# Reading a Binder Against an Acetyltransferase, One Candidate at a Time

Our target is an N-acetyltransferase family protein from Macrococcus, and our binder is a minibinder of 73 residues. The sequences come first.

Target sequence: MNIRPGELKDLSAITAIYNQGIEDGIATLEVRGKSEEEVRIWLFDRSERYSVLVIEEEGVIAGWTALQPYRYRAAYEGVAELSIYIDRNQRGKGIGRKLLNALEKSAQLNNFHKLMLMVLEINESAHQLYLKCGFRDIGIFENHGYQHGQYYNVRIMEKLI

Starting binder sequence: RVRYFEVKRERIGNLEFIIVTRQDEDGAVSIKVIIYEVDSDSAYLFRVDEEGRLHFIDEFYKSDIDFTLRVLR

Predicted starting complex, target first:
């Protein structure tokens, strides 16, 4: 498996994997999927300081990860939010750890000093991944995300890098 | 890669518009606009679709416009 910067040629695969996460109800607080144009603007229509990485095997994208600004605020310039999306048929293969390790190195090179994330509390496998990668629990927002007709708890985690 | 990145500023009455045009190396073009009242502390970021419609992205402080422009590059 090979990790590299995401490119516009990867857009269809990135979008499909993102929308799997919406369909599966585990990935985000979003309730509807994104079009390829929405993903292009979201991930590629901005500074490359906010890395997009893909992991591929023989030309097939198995997962991706990205940084986003924590906020549009200069005081938080050194903080990035991250997310990771793994193709449903490629989960449980250590891909998340490989992507997260590469993203952290990219973030350090781009002068970020902290990564943070939000994850549904019910997503125990993601929680364990982040703990193993050195993230610490900050807290839980109770009944914070709404999807599929109910509220979900949202866990906040961070890592100084 | 960014092939072209242009920032134009226009003022109409009490409103200022910062129009951001970005072209990547494959030739794809996007337009975003930051709109704010001169007397307000808030600024608003939108993307502009092919039909010229505005889609709200976020609200931020006017003092953070330069940082925001760096993010959009």
């Amino acid at each position: 498996m090979n990790i590299r910067p995401g490119e516009l040629k990867d857009l269809s695969a990135i979008t499909a994997i993102y929308n799997q996460g919406i369909e599966d109800g585990i990935a985000t607080l979003e309730v509807r999927g994104k079009s390829e144009e929405e993903v292009r603007i979201w991930l590629f229509d901005r500074s490359e300081r906010y890395s997009v990485l893909v992991i591929e095997e023989e030309g097939v994208i198995a997962g991706w990860t990205a940084l986003q600004p924590y906020r549009y605020r200069a005081a938080y310039e050194g903080v990035a939010e991250l997310s990771i999306y793994i193709d449903r048929n490629q989960r449980g293969k250590g891909i998340g750890r490989k992507l997260l390790n590469a993203l952290e190195k990219s973030a350090q090179l781009n002068n970020f000093h902290k990564l943070m994330l939000m994850v549904l509390e019910i997503n125990e496998s993601a929680h364990q991944l982040y703990l193993k990668c050195g993230f610490r629990d900050i807290g839980i927002f109770e009944n914070h995300g709404y999807q599929h007709g109910q509220y979900y708890n949202v866990r906040i985690m961070e890592k100084l890098i | 890669r960014v092939r072209y990145f242009e920032v134009k500023r226009e003022r109409i009455g009490n409103l200022e518009f910062i129009i951001v045009t970005r072209q990547d190396e494959d030739g794809a073009v996007s337009i975003k606009v930051i709109i704010y009242e001169v007397d307000s502390d808030s600024a608003y970021l939108f993307r502009v679709d092919e039909e010229g419609r505005l889609h709200f992205i976020d609200e931020f402080y006017k003092s953070d416009i330069d940082f925001t422009l760096r993010v959009l590059r």

How does the starting design sit? It lays strands 2 to 5 and its only helix against the target. Arg22, Ser30 and Lys32 gather around the target's Asp45, an acidic spot. Leu45, Asp58, Phe60, Thr68 and Val71 surround the target's Tyr72. Further along the helix, Asp64 meets the target's Arg73 and Ala74, Phe67 covers the stretch from Tyr72 to Glu77, and Arg70 pairs with Glu77.

Every structure and binding outcome here is computed; plausible as they may be, none has been measured. Each candidate carries a few replacements and is compared with the reference, the best design so far. A candidate that does better becomes the new reference; otherwise its replacements are dropped.

## 1. Positions 28, 32 and 67

What do alanine 28 to serine, lysine 32 to phenylalanine and phenylalanine 67 to tyrosine do to the binder's predicted affinity? Ala28 only grazes the target's Arg40. Lys32 forms a salt bridge with Asp45 and bonds to its backbone. Phe67, on the helix, lies against Tyr72, Arg73, Ala74 and Glu77.

They lower it, by a large predicted margin, and the reference stays. Yet Ser28 now rests on Arg40, Phe32 on Ile41, and Tyr67 keeps its predecessor's contacts while adding a hydrogen bond to the target's Tyr50. Losing lysine's charge beside Asp45 may cost something, but the contacts don't explain so large a drop.

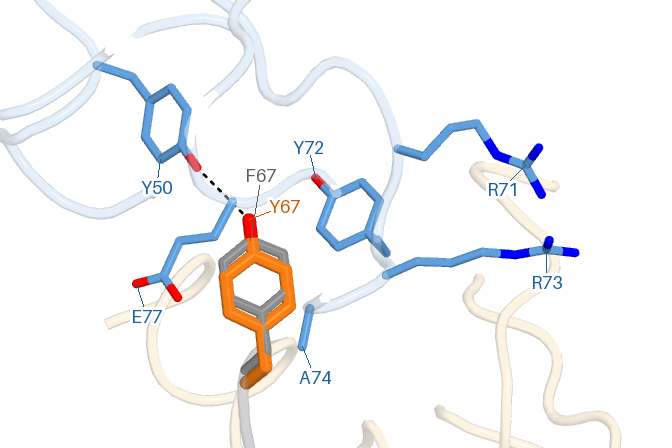
The replacement of phenylalanine 67 by tyrosine, with the old side chain in gray, the new one in orange, and the target's Tyr50, Arg71, Tyr72, Arg73, Ala74 and Glu77 in blue. Throughout, dashed lines are the polar contacts of just the one model drawn; only those that persist from model to model count as bonds in the text.

## 2. Positions 22, 28 and 61

Do arginine 22 to glutamine, alanine 28 to histidine and tyrosine 61 to lysine favour binding or disfavour it? Arg22 pairs with Asp45 and bonds to the backbone of Phe44 and Arg46. Ala28 grazes Arg40; Tyr61 lies on the target's Arg73.

The prediction is that they disfavour it, and the reference stands. Gln22 still touches Asp45, but its salt bridge and backbone bonds are gone. His28 rests on Arg40, and Lys61 sits near Arg73, positive beside positive. The likely cost is glutamine's lack of charge next to Asp45.

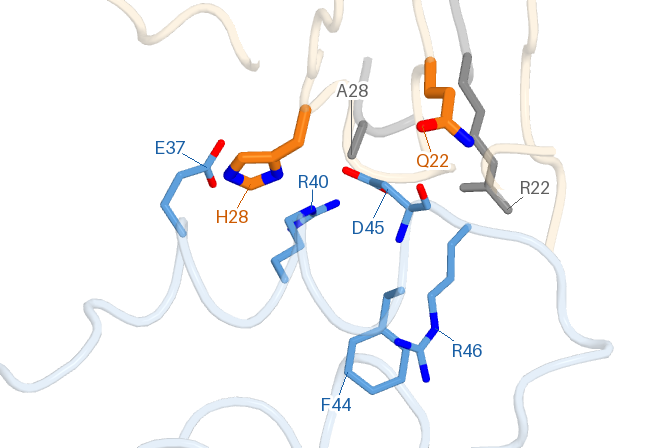
The replacements of arginine 22 by glutamine and alanine 28 by histidine, with the target's Glu37, Arg40, Phe44, Asp45 and Arg46.

## 3. Positions 1, 64 and 70

Who can tell me whether arginine 1 to asparagine, aspartate 64 to tryptophan and arginine 70 to serine gain or lose predicted affinity? Arg1 brushes the target's Glu48. Asp64 sits on Arg73 and bonds to the backbone of Ala74. Arg70 pairs with Glu77.

The candidate loses it, heavily by prediction, so we keep the reference. The model no longer settles on a placement for this binder, which leaves no new contacts to read. One suspicion is that tryptophan, bulky and uncharged, cannot stand in for aspartate beside Arg73.

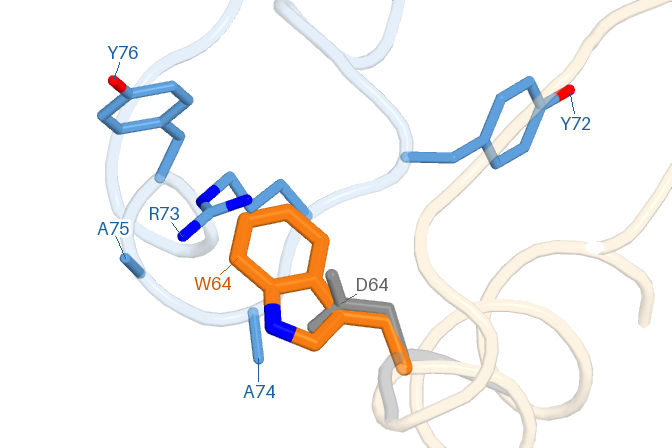
The replacement of aspartate 64 by tryptophan, laid onto the earlier design's pose, with the target's Tyr72, Arg73, Ala74, Ala75 and Tyr76.

## 4. Positions 24, 32 and 67

What is the likely effect of aspartate 24 to asparagine, lysine 32 to histidine and phenylalanine 67 to tryptophan? Asp24 grazes Leu8 and Arg40, Lys32 holds Asp45, and Phe67 covers Tyr72 through Glu77.

Likely a loss in predicted binding; the reference is unchanged. Asn24 gains a hydrogen bond to Asp45, and Trp67 keeps the old packing and adds a bond to Glu77. But His32 merely grazes Ile41, and the unchanged Arg22 lets go of the backbone of Phe44 and Arg46. That loosening around Asp45 may outweigh the gains.

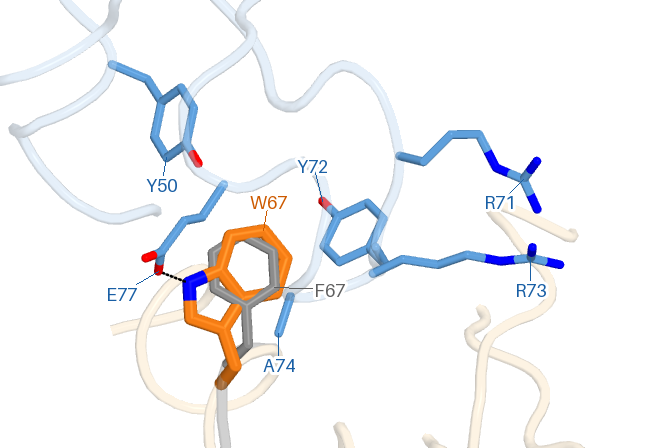
The replacement of phenylalanine 67 by tryptophan, with the target's Tyr50, Arg71, Tyr72, Arg73, Ala74 and Glu77.

## 5. Positions 32, 57 and 67

What is the net effect on predicted binding when the reference takes lysine 32 to tyrosine, isoleucine 57 to lysine and phenylalanine 67 to isoleucine? Lys32 pairs with Asp45, Ile57 on strand 5 skims Tyr72, and Phe67 is the broad aromatic contact on the helix.

A large net loss, by prediction, and the reference remains. The binder's placement is again unsettled, so its contacts can't be described. Isoleucine has no aromatic ring to offer Tyr72, which may be part of the trouble.

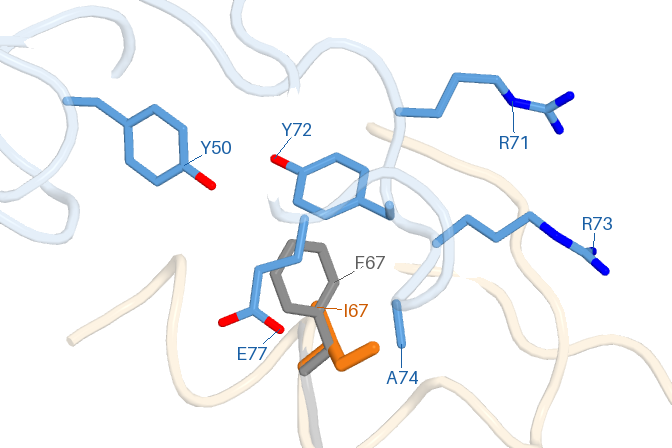
The replacement of phenylalanine 67 by isoleucine, laid onto the earlier design's pose, with the target's Tyr50, Arg71, Tyr72, Arg73, Ala74 and Glu77.

## 6. Positions 22, 32 and 68

Do arginine 22 to tyrosine, lysine 32 to leucine and threonine 68 to alanine reduce predicted binding to the target? Arg22 and Lys32 both form salt bridges with Asp45, while Thr68 rests on Tyr72.

Yes, they reduce it greatly in the prediction, and the reference holds its place. No dependable arrangement emerges. Both positive charges facing Asp45 are removed at once, a plausible reason for the collapse.

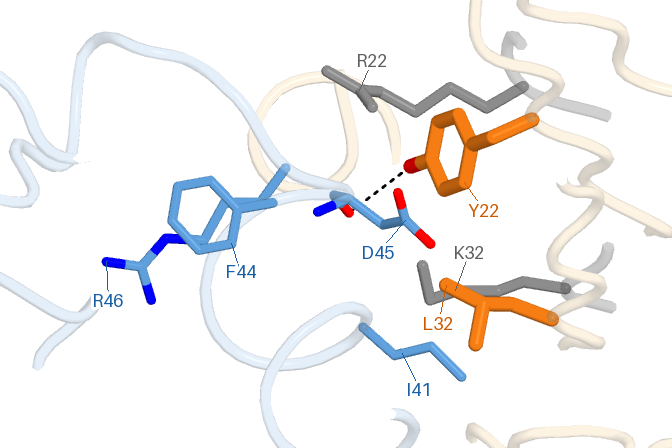
The replacements of arginine 22 by tyrosine and lysine 32 by leucine, with the target's Ile41, Phe44, Asp45 and Arg46.

## 7. Positions 30, 61 and 70

What happens to predicted affinity with serine 30 to arginine, tyrosine 61 to alanine and arginine 70 to lysine? Ser30 bonds to Asp45, Tyr61 lies on Arg73, and Arg70 pairs with Glu77.

It falls, and the reference stays put. Arg30 does find Glu37 for a salt bridge and touches Asp45, but it also crowds the target's Arg40. Ala61 has no steady contact, and Lys70 only brushes Ser47. Alanine is probably too small to replace tyrosine's cover over Arg73.

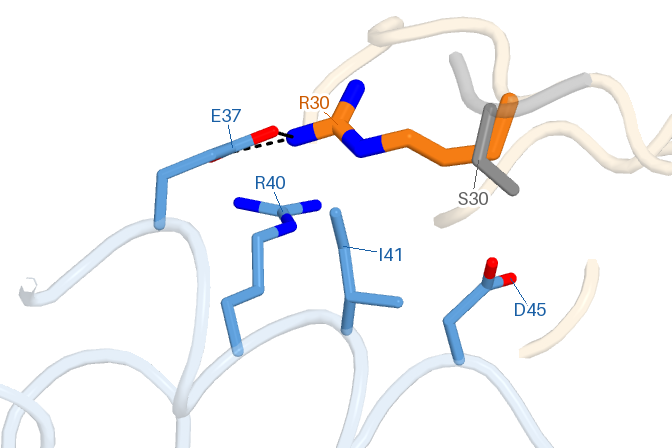
The replacement of serine 30 by arginine, with the target's Glu37, Arg40, Ile41 and Asp45.

## 8. Positions 24, 64 and 67

Would you say that aspartate 24 to lysine, aspartate 64 to phenylalanine and phenylalanine 67 to tyrosine favour binding or disfavour it? Asp24 grazes Leu8 and Arg40. Asp64 touches Arg73 and bonds to Ala74's backbone; Phe67 spans Tyr72 to Glu77.

They strongly disfavour it, the prediction says, and the reference carries on. The pose is too uncertain to interpret. Two negative charges have gone from a binder that faces Arg40 and Arg73, which may well hurt.

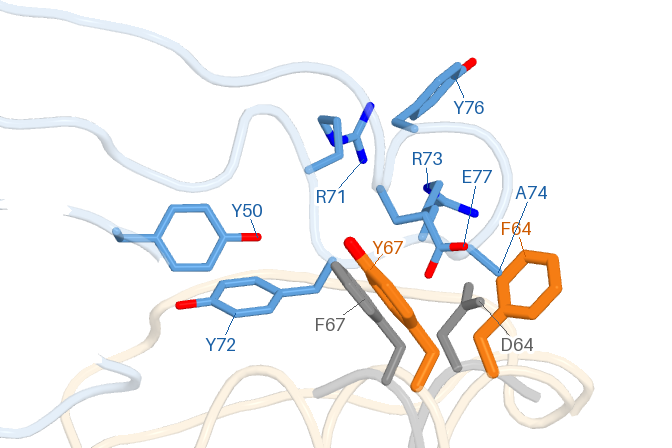
The replacements of phenylalanine 67 by tyrosine and aspartate 64 by phenylalanine, with the target's Tyr50, Arg71, Tyr72, Arg73, Ala74, Tyr76 and Glu77.

## 9. Positions 47, 70 and 72

Can anyone tell me whether arginine 47 to lysine, arginine 70 to phenylalanine and leucine 72 to tyrosine gain or lose predicted affinity? Arg47 rests on Ile41, Arg70 pairs with Glu77, and the binder's Leu72 lightly touches Asp45, Arg46, Ser47 and the target's Tyr72.

Affinity is lost in the prediction; the reference stays. Lys47 keeps Ile41 but nears Arg40, Phe70 moves onto Arg49, and the new Tyr72 packs on and bonds to the target's own Tyr72. Meanwhile Arg22 loses its packing on Asp45 and its bond to Phe44's backbone, a likely price for the new aromatic contacts.

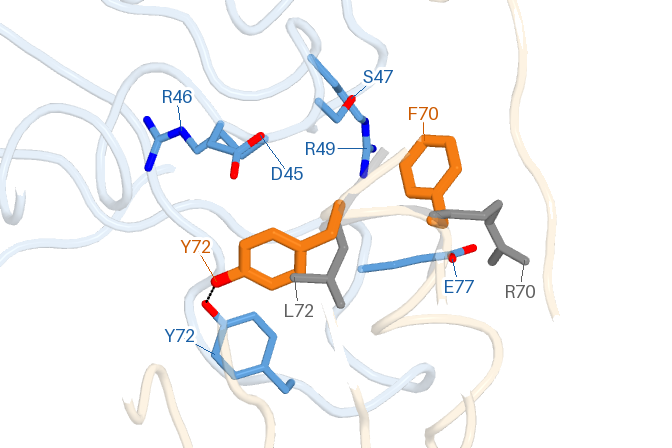
The replacements of leucine 72 by tyrosine and arginine 70 by phenylalanine, with the target's Asp45, Arg46, Ser47, Arg49, Tyr72 and Glu77.

## 10. Positions 64, 71 and 72

What is the likely effect of aspartate 64 to glutamate, valine 71 to phenylalanine and leucine 72 to aspartate? Asp64 serves Arg73 and Ala74. Val71 pairs backbone to backbone with Ser47 and packs on Tyr50 and Tyr72. Leu72 skims Asp45 and its neighbours.

Likely a large loss in predicted binding, so the reference survives. No reliable contacts can be read. An aspartate at 72 would put negative charge near the target's Asp45, a reasonable suspect among three.

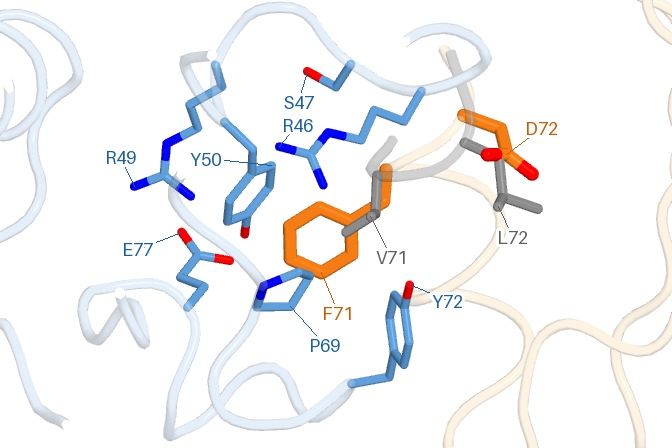
The replacements of valine 71 by phenylalanine and leucine 72 by aspartate, with the target's Arg46, Ser47, Arg49, Tyr50, Pro69, Tyr72 and Glu77.

## 11. Positions 24, 47 and 67

What is the net effect on predicted binding of aspartate 24 to asparagine, arginine 47 to tryptophan and phenylalanine 67 to tyrosine? Asp24 grazes Leu8 and Arg40, Arg47 rests on Ile41, and Phe67 covers Tyr72 through Glu77.

A net gain, by prediction, and this candidate becomes the reference. Asn24 packs on Leu8. Trp47 reaches Glu37, Glu38 and Ile41, and Tyr67 adds its bond to Tyr50. Arg70's pairing with Glu77 disappears, evidently a bearable loss. Tryptophan's larger surface may help, though the three replacements aren't separated.

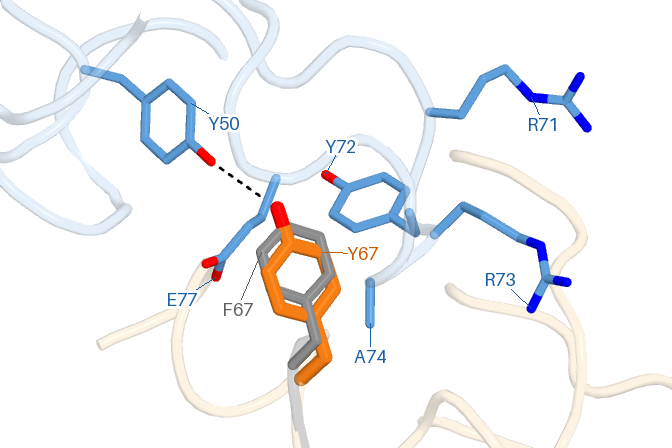
The replacement of phenylalanine 67 by tyrosine, with the target's Tyr50, Arg71, Tyr72, Arg73, Ala74 and Glu77.

## 12. Positions 28, 32 and 50

Do alanine 28 to serine, lysine 32 to phenylalanine and glutamate 50 to arginine reduce predicted binding? Ala28 grazes Arg40, Lys32 holds Asp45, and Glu50, in a loop, sits uneasily near the target's Glu37, negative beside negative.

No, predicted binding holds about level, and the reference is kept. Ser28 rests on Arg40, Phe32 on Ile41, and Arg50 barely reaches Glu37. Phenylalanine's greasy contact with Ile41 may offset the lost charge pairing, so Lys32 looks less essential here than its salt bridge suggests.

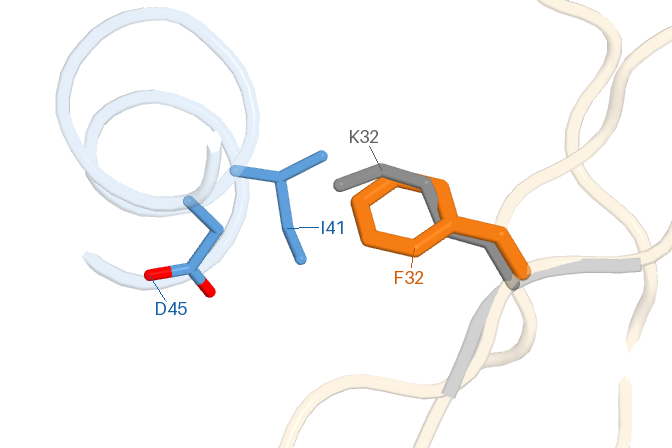
The replacement of lysine 32 by phenylalanine, with the target's Ile41 and Asp45.

## 13. Positions 22, 26 and 71

How do arginine 22 to histidine, aspartate 26 to lysine and valine 71 to alanine change the predicted affinity? Arg22 pairs with Asp45 and bonds to nearby backbone, Asp26 packs on Leu8, and Val71 touches Tyr50, Pro69 and Tyr72 while pairing with Ser47's backbone.

They lower it sharply in the prediction; the reference stays. His22 keeps only packing on Asp45, Lys26 hardly meets Leu8, and Ala71 retains the backbone pairing but loses Pro69. The weakened grip of residue 22 on Asp45 is a likely contributor.

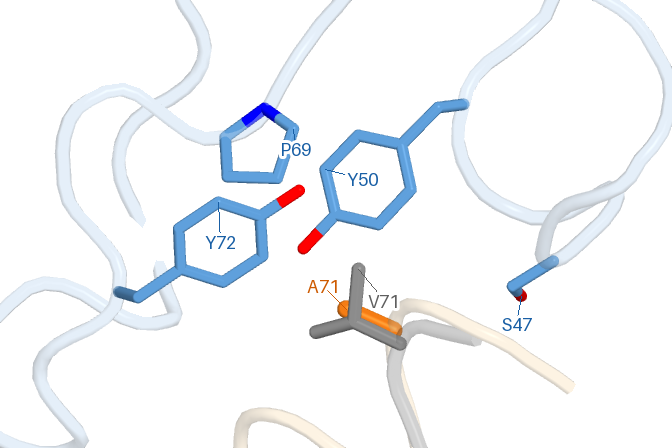
The replacement of valine 71 by alanine, with the target's Ser47, Tyr50, Pro69 and Tyr72.

## 14. Positions 22, 24 and 29

Is binding favoured or disfavoured by arginine 22 to asparagine, asparagine 24 to valine and valine 29 to phenylalanine? Arg22 has its familiar hold on Asp45, Asn24 packs on Leu8, and Val29 grazes Arg40.

Disfavoured, according to the prediction, and the reference persists. Asn22 does hydrogen-bond to Asp45, Val24 still packs on Leu8, and Phe29 does no more than Val29 did. Asparagine, being neutral, cannot restore arginine's salt bridge, which probably matters.

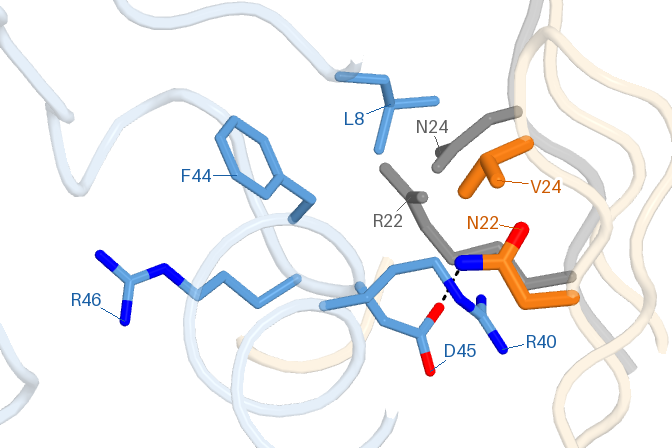
The replacements of arginine 22 by asparagine and asparagine 24 by valine, with the target's Leu8, Arg40, Phe44, Asp45 and Arg46.

## 15. Positions 12, 28 and 60

Let me ask whether isoleucine 12 to valine, alanine 28 to serine and phenylalanine 60 to leucine gain or lose predicted affinity. Ile12 has no steady contact with the target, Ala28 grazes Arg40, and Phe60 packs on Tyr72.

They gain it, in the prediction, and we have a new reference. Ser28 rests on Arg40, while Leu60 touches Tyr72 and Arg73 only lightly. Elsewhere Asn24 bonds to Asp45 and Arg1 packs on Glu48, though Lys32 loses its salt bridge. The contacts are mixed and don't clearly explain the gain.

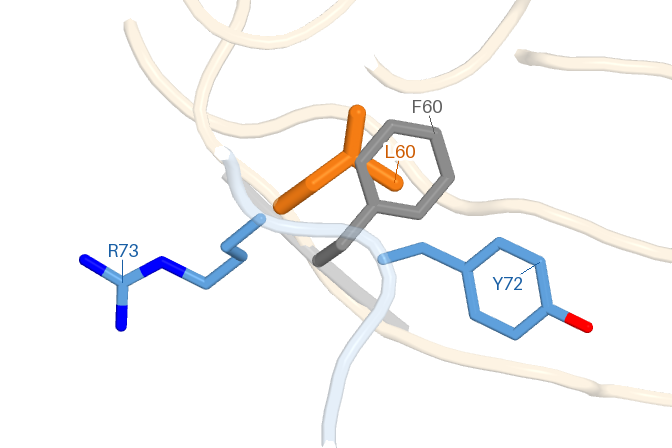
The replacement of phenylalanine 60 by leucine, with the target's Tyr72 and Arg73.

## 16. Positions 47, 71 and 72

What should we expect from tryptophan 47 to methionine, valine 71 to isoleucine and leucine 72 to glutamine? Trp47 packs on Glu37, Glu38 and Ile41, Val71 on Tyr50, Pro69 and Tyr72, and the binder's Leu72 on the target's Tyr72.

Likely a large loss in predicted binding, and the reference stands. Met47 gives up Glu37, Ile71 keeps every contact of Val71, and Gln72 slips to light touches. Polar glutamine probably suits the face of Tyr72 less well than leucine.

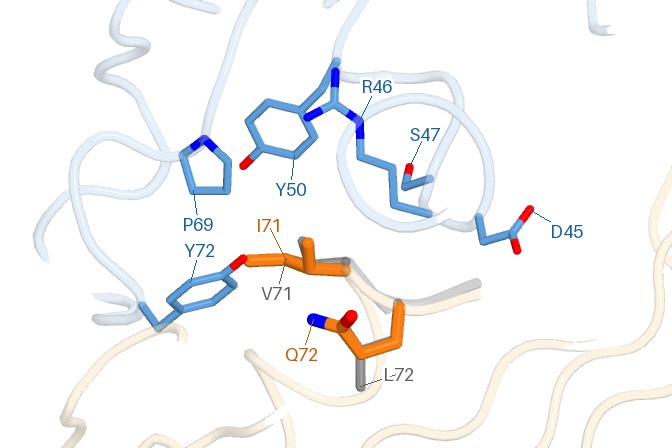
The replacements of valine 71 by isoleucine and leucine 72 by glutamine, with the target's Asp45, Arg46, Ser47, Tyr50, Pro69 and Tyr72.

## 17. Positions 29, 59 and 60

What is the net effect on predicted binding of valine 29 to isoleucine, glutamate 59 to valine and leucine 60 to phenylalanine? The backbones of Val29 and Glu59 bond to the target's Arg40 and Arg71, and Leu60 lightly touches Tyr72 and Arg73.

A net loss, by prediction; the reference is untouched. Phe60 packs on Tyr72 again, but Ile29 only grazes Arg40 and Val59 has no steady contact. The extra aromatic packing apparently doesn't repay the lost backbone bonds.

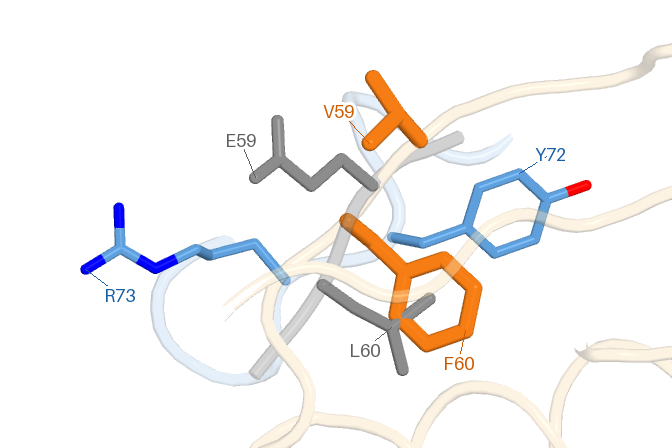
The replacements of leucine 60 by phenylalanine and glutamate 59 by valine, with the target's Tyr72 and Arg73.

## 18. Positions 45, 67 and 73

Do leucine 45 to phenylalanine, tyrosine 67 to methionine and arginine 73 to serine reduce predicted binding? Leu45 packs on Tyr72, Tyr67 bonds to Tyr50 and covers Tyr72 through Glu77, and the binder's Arg73 skims Arg46 and Ser47.

Yes, they reduce it greatly in the prediction, and the reference stays. Phe45 still packs on Tyr72, Ser73 touches as lightly as before, and Met67 keeps the packing but not the bond to Tyr50. Methionine has neither ring nor hydroxyl, a likely part of the loss.

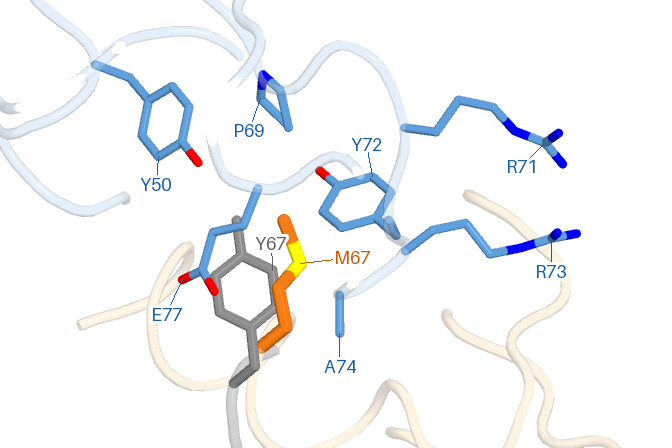
The replacement of tyrosine 67 by methionine, with the target's Tyr50, Arg71, Tyr72, Arg73, Ala74 and Glu77.

## The design that remains

The overall best is the candidate from section 15, which also carries the replacements from section 11. Its predicted binding is far better than the starting design's, and its modelled interface is confident.

Final binder sequence: RVRYFEVKRERVGNLEFIIVTRQNEDGSVSIKVIIYEVDSDSAYLFWVDEEGRLHFIDELYKSDIDYTLRVLR

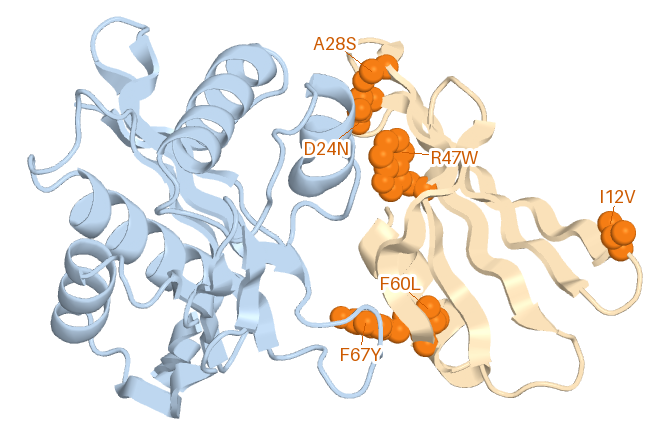
The whole final complex, with the target in pale blue, the binder in pale orange, and the side chains that differ from the start shown as orange spheres.

## What does this target want from a binder?

Around Asp45, the predictions favor a positive side chain at 22: glutamine, tyrosine, histidine and asparagine all came with losses, though always in company. Lysine 32 helps hold the same spot, but phenylalanine was tolerated there once. Serine at 28 and asparagine at 24 belong to the best design, though each also appeared in a losing candidate.

Around Tyr72, they favor an aromatic residue at 67, with tyrosine in the best design; isoleucine and methionine came with large losses. But an aromatic there isn't sufficient, since tyrosine and tryptophan also appeared in losing candidates. Keep valine at 71 and leucine at 72, where every replacement tried accompanied a loss. Leucine at 60 is enough, despite its light touch.

By Arg73, keep aspartate at 64, since even glutamate came with a large loss, and keep tyrosine at 61. At 47, tryptophan's broad surface over Glu37, Glu38 and Ile41 is favored over lysine or methionine.

What should you avoid? Be wary of positive charge crowding Arg40 or Arg73, of negative charge near Asp45, and of trading the hold on Asp45 for extra packing elsewhere. Since replacements came in threes, treat these as leanings, not laws.